Reading side-chain swaps in a minibinder against a Patella globin

The target is a globin from Patella.

Target sequence: MGCGGSKTKNHKHLIGLLTEDDKHNLQHSWRHFTSQDVVEGGMNIFLYIFKKHPEVKQLFHFVGNGDTSESLKSNHRFRSHVGLFCETISIAVEEIRGLEYVLIFLRDLGTKHNLYGATPKYIQTAGEGITHALRKRLGNKFTSEVESSWNKFYKILAASMIKGMQGDTMTIS

Starting binder sequence: MEEIRRALRRLQREIVRAKVEGDDPYEELLERARGIQRAIDEAGDGDPEARRWAEFLIRVLEHMLRVVKRFNR

Backbone model:
Amino acid sequence: MGCGGSKTKNHKHLIGLLTEDDKHNLQHSWRHFTSQDVVEGGMNIFLYIFKKHPEVKQLFHFVGNGDTSESLKSNHRFRSHVGLFCETISIAVEEIRGLEYVLIFLRDLGTKHNLYGATPKYIQTAGEGITHALRKRLGNKFTSEVESSWNKFYKILAASMIKGMQGDTMTIS
Amino acid sequence: MEEIRRALRRLQREIVRAKVEGDDPYEELLERARGIQRAIDEAGDGDPEARRWAEFLIRVLEHMLRVVKRFNR
């Protein structure tokens, strides 16, 4: 029997798929994104998701079915949620060289989201929203290489959240 | 050591709950995280994973507090 759990090995393997260029691309592009109003830029993540998958709006109790993009932009609870979501991304980017604690935290977060009806499809779609918002704000600086780095990174984060949603409760013991 | 790890696990779950539910207990949770960190320091270096875990949770709480303070709480 190996000494690390298989779950710990899986995290280290996935983290090892990020090259030094990937880490640079993630940190540099995210710093550029957060150099302006983070909530304004981050709202595009959720507006993209809602446009592509309108049924997802129902997971947000502060969002009415009749809310438009314009009415959501001024909604204080929506703006607060966007801020907290983006700060989670900031934590993951800052911890890029020590992701295992981020991934364990995200697994617990996934477990809690499952209790409120979120689905793996929503988690996967959030990645498309992130790259959409980055592309919109960064323009030509959001190259296909930078996008590839974000896709790799988000797949790692999403896998951990989805494991939590599937009932794989993680404890550090 | 088991007590310290249990406290960290409980703290993490409370942070996750607060984040999902939109509560703002982050100042109280940060004080609790720093208390756990002090307990780890006093126990010496018997559990470096617990120390790194506590440090991570403190950073998470500091991030959450920055967001909350910017949003006028």

Every complex described here is a computer model, and every binding outcome is a prediction drawn from such models, not a measurement.

Step 1. Would you expect H to R at position 63, in the binder's third helix, to loosen its hold on the target? Result: No, the predicted hold tightens. H63 hydrogen-bonds to the target's E87 and E94 and rests against I91. R63 keeps the I91 contact and forms salt bridges with both glutamates, so a long, positive side chain probably suits this acidic patch better. Binder V68 also gains contact with target L84. This design replaces the start as the reference, against which the next swap is judged.

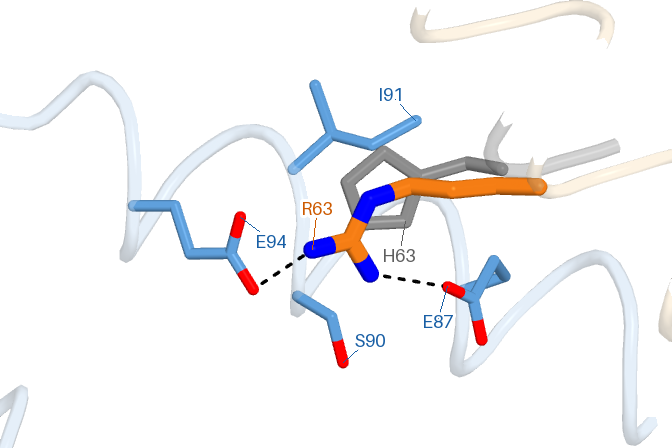
H to R at binder position 63, with the old side chain gray, the new one orange, and target E87, S90, I91 and E94 blue. The close-ups each come from a single predicted structure, whose polar contacts are dashed; the text goes by what most predictions agree on, which may be fewer bonds.

Step 2. Does F to S at position 56, in the third helix, compromise recognition of the target? Result: Yes, predicted recognition is badly compromised. F56 lies against the target's Y101, V102 and F105, a hydrophobic surface that a small, polar serine can hardly cover. The variant cannot be placed reliably on the target, so its contacts are unknown, but losing the ring is the likely cause. F56 stays.

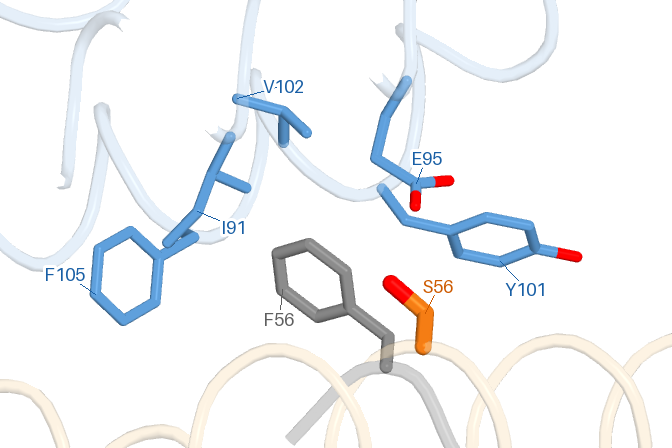
F to S at binder position 56, with target I91, E95, Y101, V102 and F105.

Step 3. With I to N at position 15, in the first helix, is the binder going to bind worse? Result: Yes, it is predicted to bind worse. I15 sits against the target's F105, whereas N15 only grazes it. Binder F56 also loses F105, and binder E21 loses its salt bridge to target K112. A polar amide seems a poor partner for the aromatic ring. The reference keeps I15.

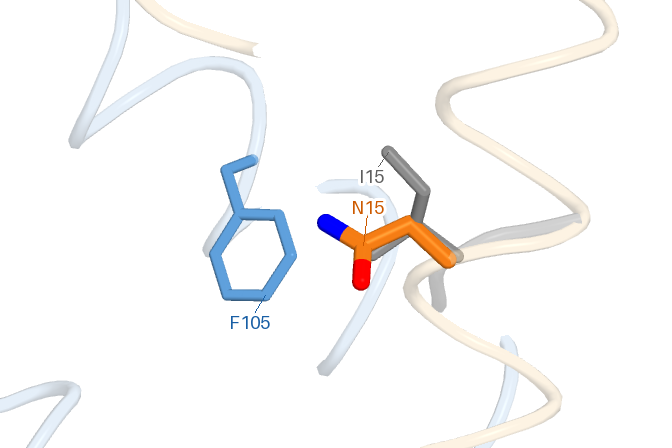
I to N at binder position 15, with target F105.

Step 4. Before ordering R to N at position 63, ask: does it hurt binding? Result: Yes, modelled binding suffers greatly. N63 still touches the target's E87 and I91 and hydrogen-bonds to E87, but the salt bridges to E87 and E94 are gone. Histidine and arginine both reach E94 and asparagine does not, which suggests that reach matters here along with charge. R63 stays.

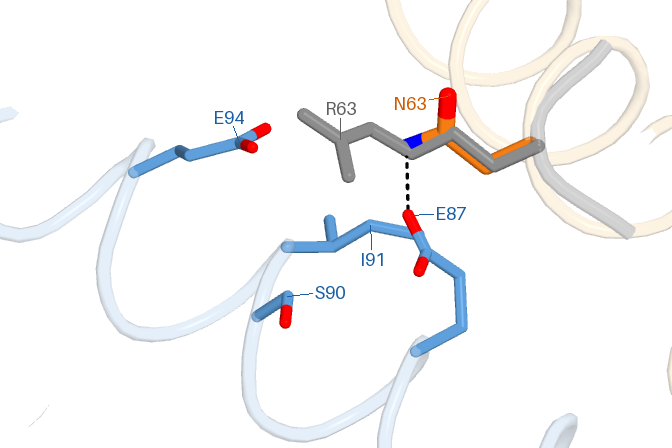
R to N at binder position 63, with target E87, S90, I91 and E94.

Step 5. Does R to Q at position 9, in the first helix, make this a weaker binder? Result: No, predicted binding is essentially unchanged. R9 has no lasting partner on the target. Q9 finds a hydrogen bond to target D108, while binder K19 loses its hydrogen bond to target T88 and binder F71 loses contact with target H76. These changes may cancel out. The swap is not kept.

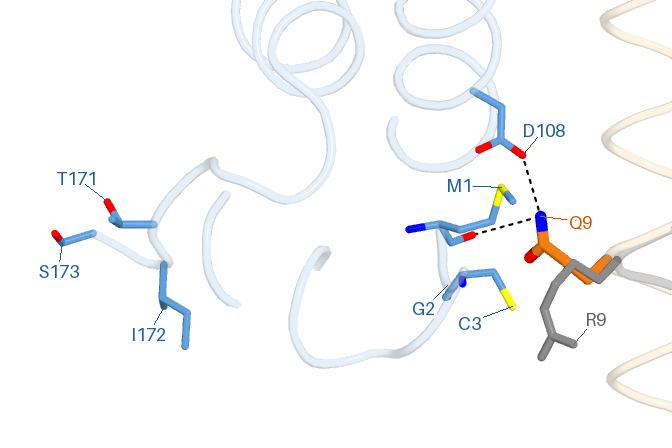
R to Q at binder position 9, with target residues including D108, T171, I172 and S173.

Step 6. What consequence does K to L at position 19, in the first helix, have for binding? Result: Binding is predicted to become stronger. K19 hydrogen-bonds to the target's T88. L19 gives that up and nestles against target L84, F105 and L109, while binder M64 picks up contact with T88. In such nonpolar surroundings, leucine probably fits better than a charged lysine. The reference now carries R63 and L19.

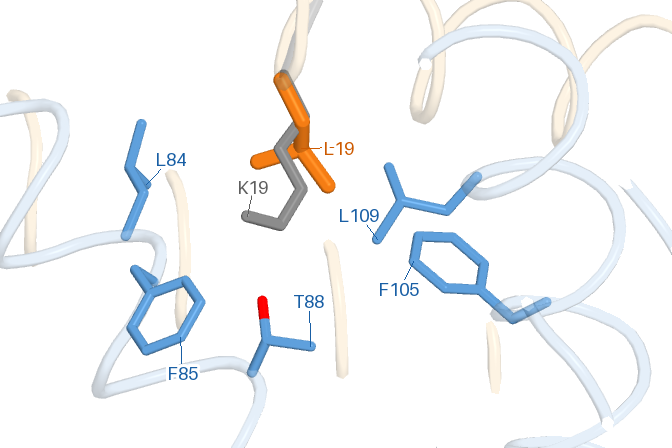
K to L at binder position 19, with target L84, F85, T88, F105 and L109.

Step 7. Would you expect E to D at position 49, in the third helix, to loosen the hold? Result: No, the predicted hold is about the same. E49 only brushes the target's Y101 and I172. With D49 there is a hydrogen bond to Y101, but it involves the backbone, so the shorter acidic side chain seems to matter little. E49 remains.

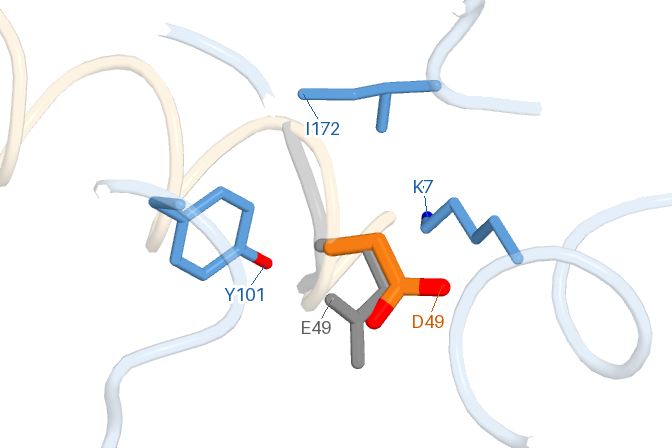
E to D at binder position 49, with target K7, Y101 and I172.

Step 8. Does E to Q at position 49 compromise recognition? Result: No, predicted recognition is largely unaffected. Like D49, Q49 trades glutamate's faint contacts for a backbone hydrogen bond with the target's Y101. Removing the charge apparently matters no more than shortening the side chain. The reference is unchanged.

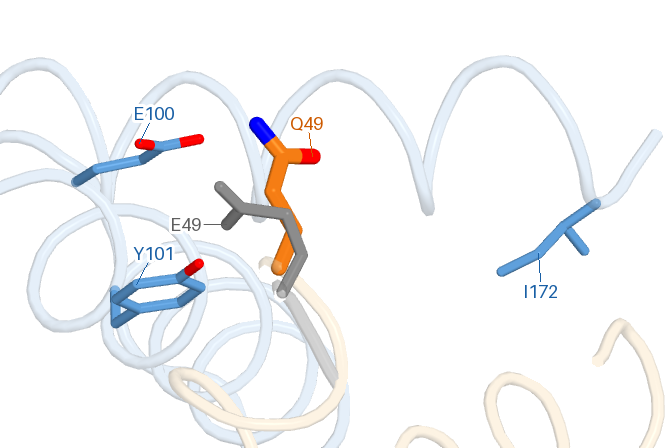
E to Q at binder position 49, with target E100, Y101 and I172.

Step 9. With R to N at position 59, in the third helix, is the binder going to bind worse? Result: No, it is predicted to bind about equally. R59 forms a salt bridge with the target's E95, while N59 makes only slight contact with E95 and I91. The same substitution is costly at position 63, so salt bridges appear to differ widely in value. R59 is retained.

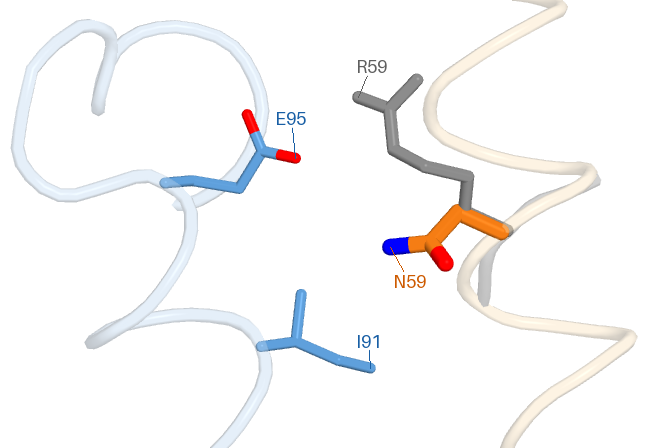
R to N at binder position 59, with target I91 and E95.

Step 10. Before ordering W to Y at position 53, in the third helix, ask: does it hurt binding? Result: No, it is predicted to help. Both rings lie against the target's Y101 and I172, and with tyrosine in place, binder R5 also reaches I172. The smaller ring may let this part of the interface settle better, though the contacts do not establish that. Y53 joins R63 and L19 in the reference.

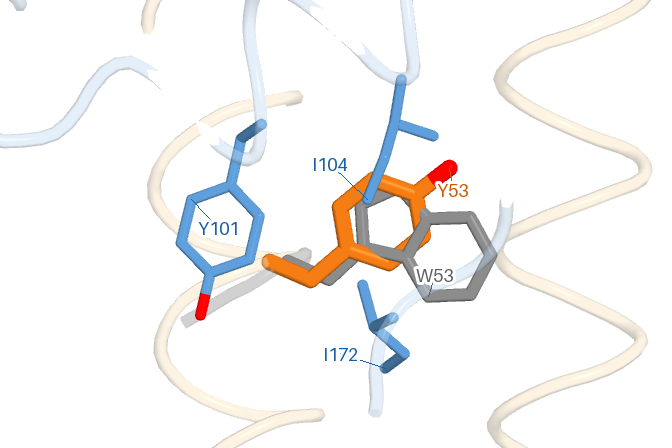
W to Y at binder position 53, with target Y101, I104 and I172.

Step 11. Does R to I at position 13, in the first helix, make this a weaker binder? Result: Yes, a weaker one in the prediction. Either side chain only skims the target's D108, so direct contacts explain little. Elsewhere, binder R5 loses target I172 and binder F56 loses target I91. A positive charge near D108 may help even without a salt bridge. R13 stays.

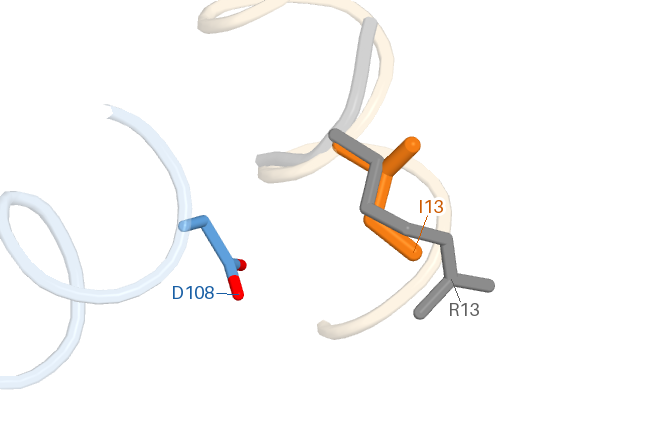
R to I at binder position 13, with target D108.

Step 12. What consequence does V to I at position 16, in the first helix, have for binding? Result: Computed binding becomes weaker. Both residues touch the target's F105, D108, L109 and K112. With isoleucine, however, binder Q12 no longer rests on target I104, nor binder F56 on target I91. Valine may already fill the space, so that an extra carbon nudges the binder outward. V16 is kept.

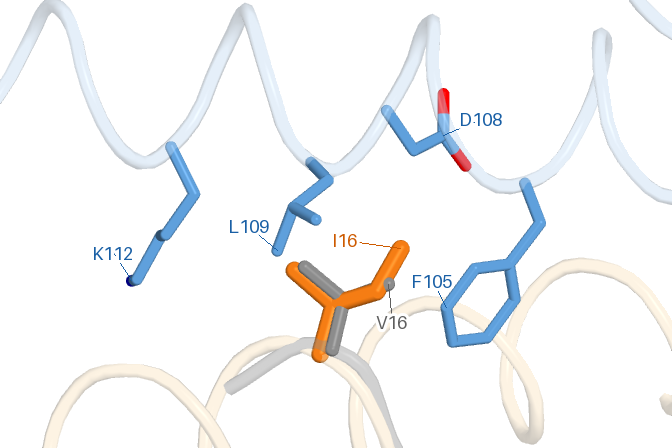
V to I at binder position 16, with target F105, D108, L109 and K112.

Step 13. Would you expect R to F at position 5, in the first helix, to loosen the hold? Result: Yes, the predicted hold loosens. F5 leans on the target's I172 just as R5 does, and binder R9 even gains a salt bridge to target D108. The contacts do not account for the decline. The reference keeps R5.

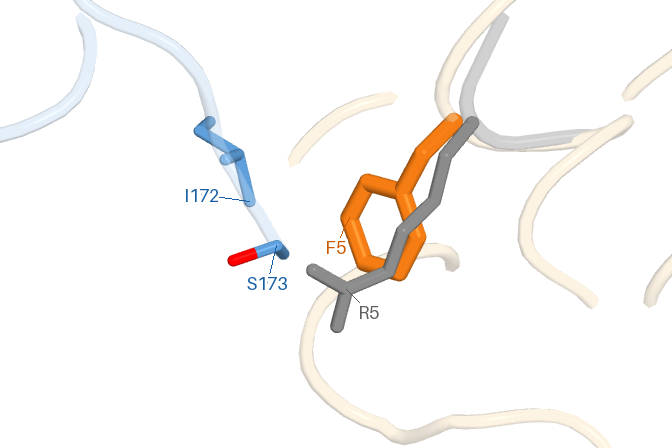
R to F at binder position 5, with target I172 and S173.

Step 14. Does Y to V at position 26, in the second helix, compromise recognition? Result: Yes, predicted recognition falls sharply. Y26 makes only glancing contact with the target's L84, and V26 has no persistent target contact. Binder M64, meanwhile, loses target E87 and T88. The tyrosine may therefore work indirectly, bracing the helices that face the target. Y26 stays.

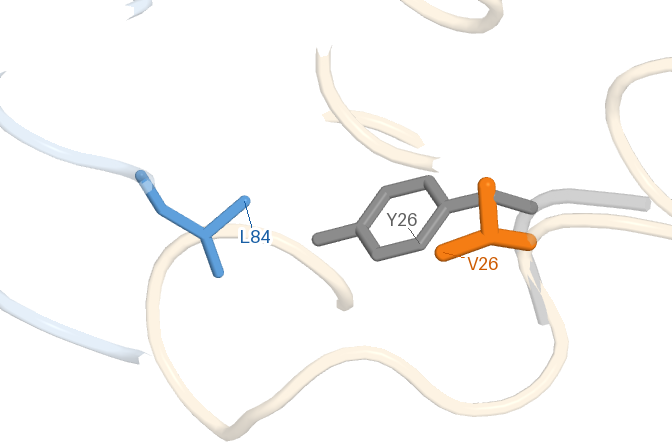
Y to V at binder position 26, with target L84.

Step 15. With R to Q at position 9, now on the reference carrying L19 and Y53, is the binder going to bind worse? Result: No, about equally in the prediction. Here R9 rests against the target's T171, and Q9 scarcely reaches it. That loop contact seems to be worth little, and the outcome agrees with step 5. R9 remains.

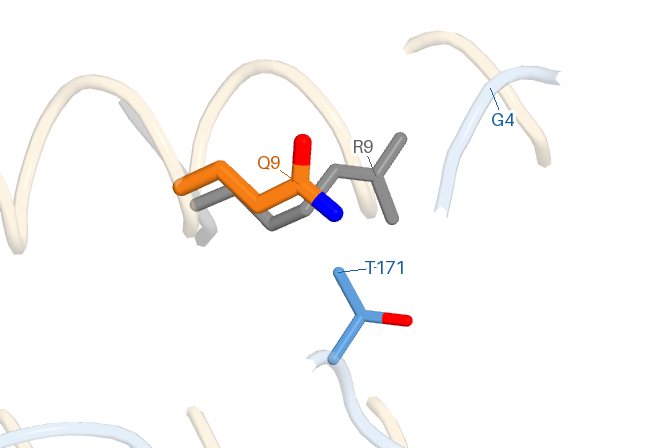
R to Q at binder position 9, with target G4 and T171.

Step 16. Before ordering L to V at position 57, in the third helix, ask: does it hurt binding? Result: Yes, predicted binding suffers. L57 lightly touches the target's F105, and V57 falls short of it. Binder Q12 also loses its contact with target I104, including the hydrogen bond to that backbone, and binder R5 loses target I172. Leucine may help position the first helix. L57 is kept.

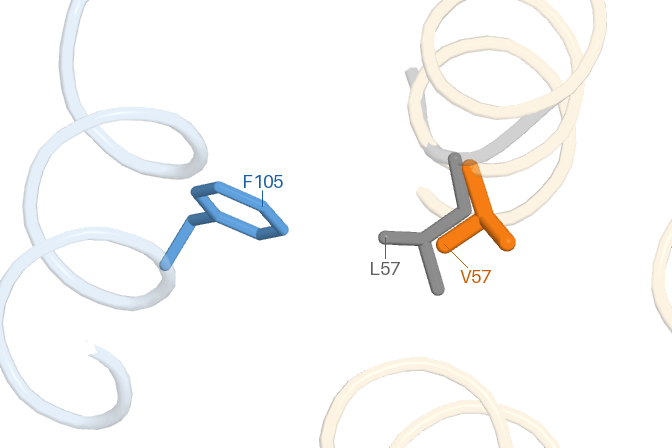
L to V at binder position 57, with target F105.

Step 17. Does M to K at position 64, in the third helix, make this a weaker binder? Result: Yes, it is predicted to be much weaker. M64 fits against the target's L84, E87 and T88. K64 still touches L84 and hydrogen-bonds to its backbone and to T88, but forms no salt bridge with E87. Those bonds probably cannot repay the cost of shielding a charge from water. M64 stays.

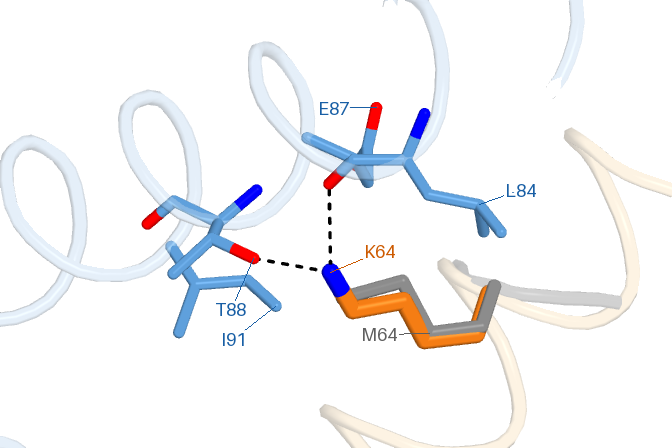
M to K at binder position 64, with target L84, E87, T88 and I91.

Step 18. What consequence does E to Q at position 49 have now that Y53 is in the reference? Result: Next to none; predicted binding is about the same. E49 here hydrogen-bonds to the target's Y101 and sits close to the like charge of target E100. Q49 removes that pairing, keeps the hydrogen bond and adds a backbone one with Y101. As before, the charge at this position seems unimportant. E49 remains.

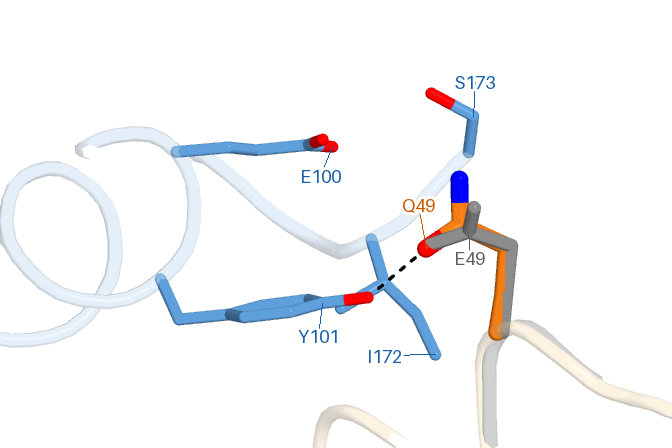
E to Q at binder position 49, with target E100, Y101, I172 and S173.

The best design overall is the reference from step 10, which carries H to R at position 63, K to L at position 19 and W to Y at position 53. It is predicted to bind far better than the start, and its interface is modelled with confidence.

Final binder sequence: MEEIRRALRRLQREIVRALVEGDDPYEELLERARGIQRAIDEAGDGDPEARRYAEFLIRVLERMLRVVKRFNR

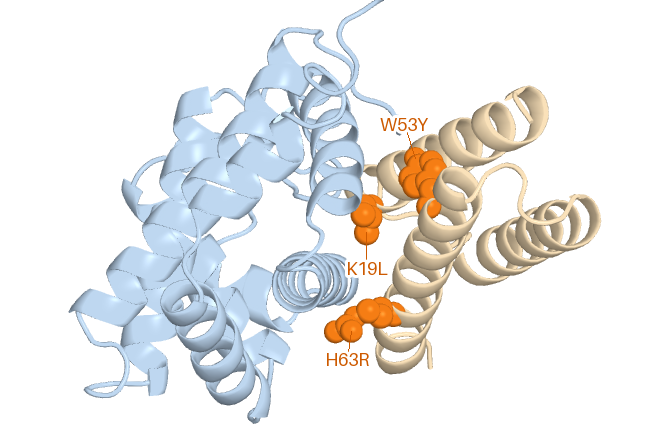
The whole final complex, with the target pale blue, the binder pale orange, and side chains that differ from the start as orange spheres.

What does this target want from a binder? The predictions favor nonpolar side chains over the surface formed by target L84, I91, Y101, V102, F105 and L109. On the binder, that means an aromatic F56, aliphatic I15 and L19, and an uncharged M64. Fit matters too: valine is preferred to isoleucine at 16, and tyrosine to tryptophan at 53. Beside this surface, the target's E87 and E94 are best met by a long, positive R63.

The predictions also favor keeping binder Y26, L57, R5 and R13, although their direct contacts are modest, while positions 9, 49 and 59 tolerate the polar swaps tried. They argue against small polar residues at 15, 56 or 63, lysine at 19 or 64, and trimming 26 or 57 to valine.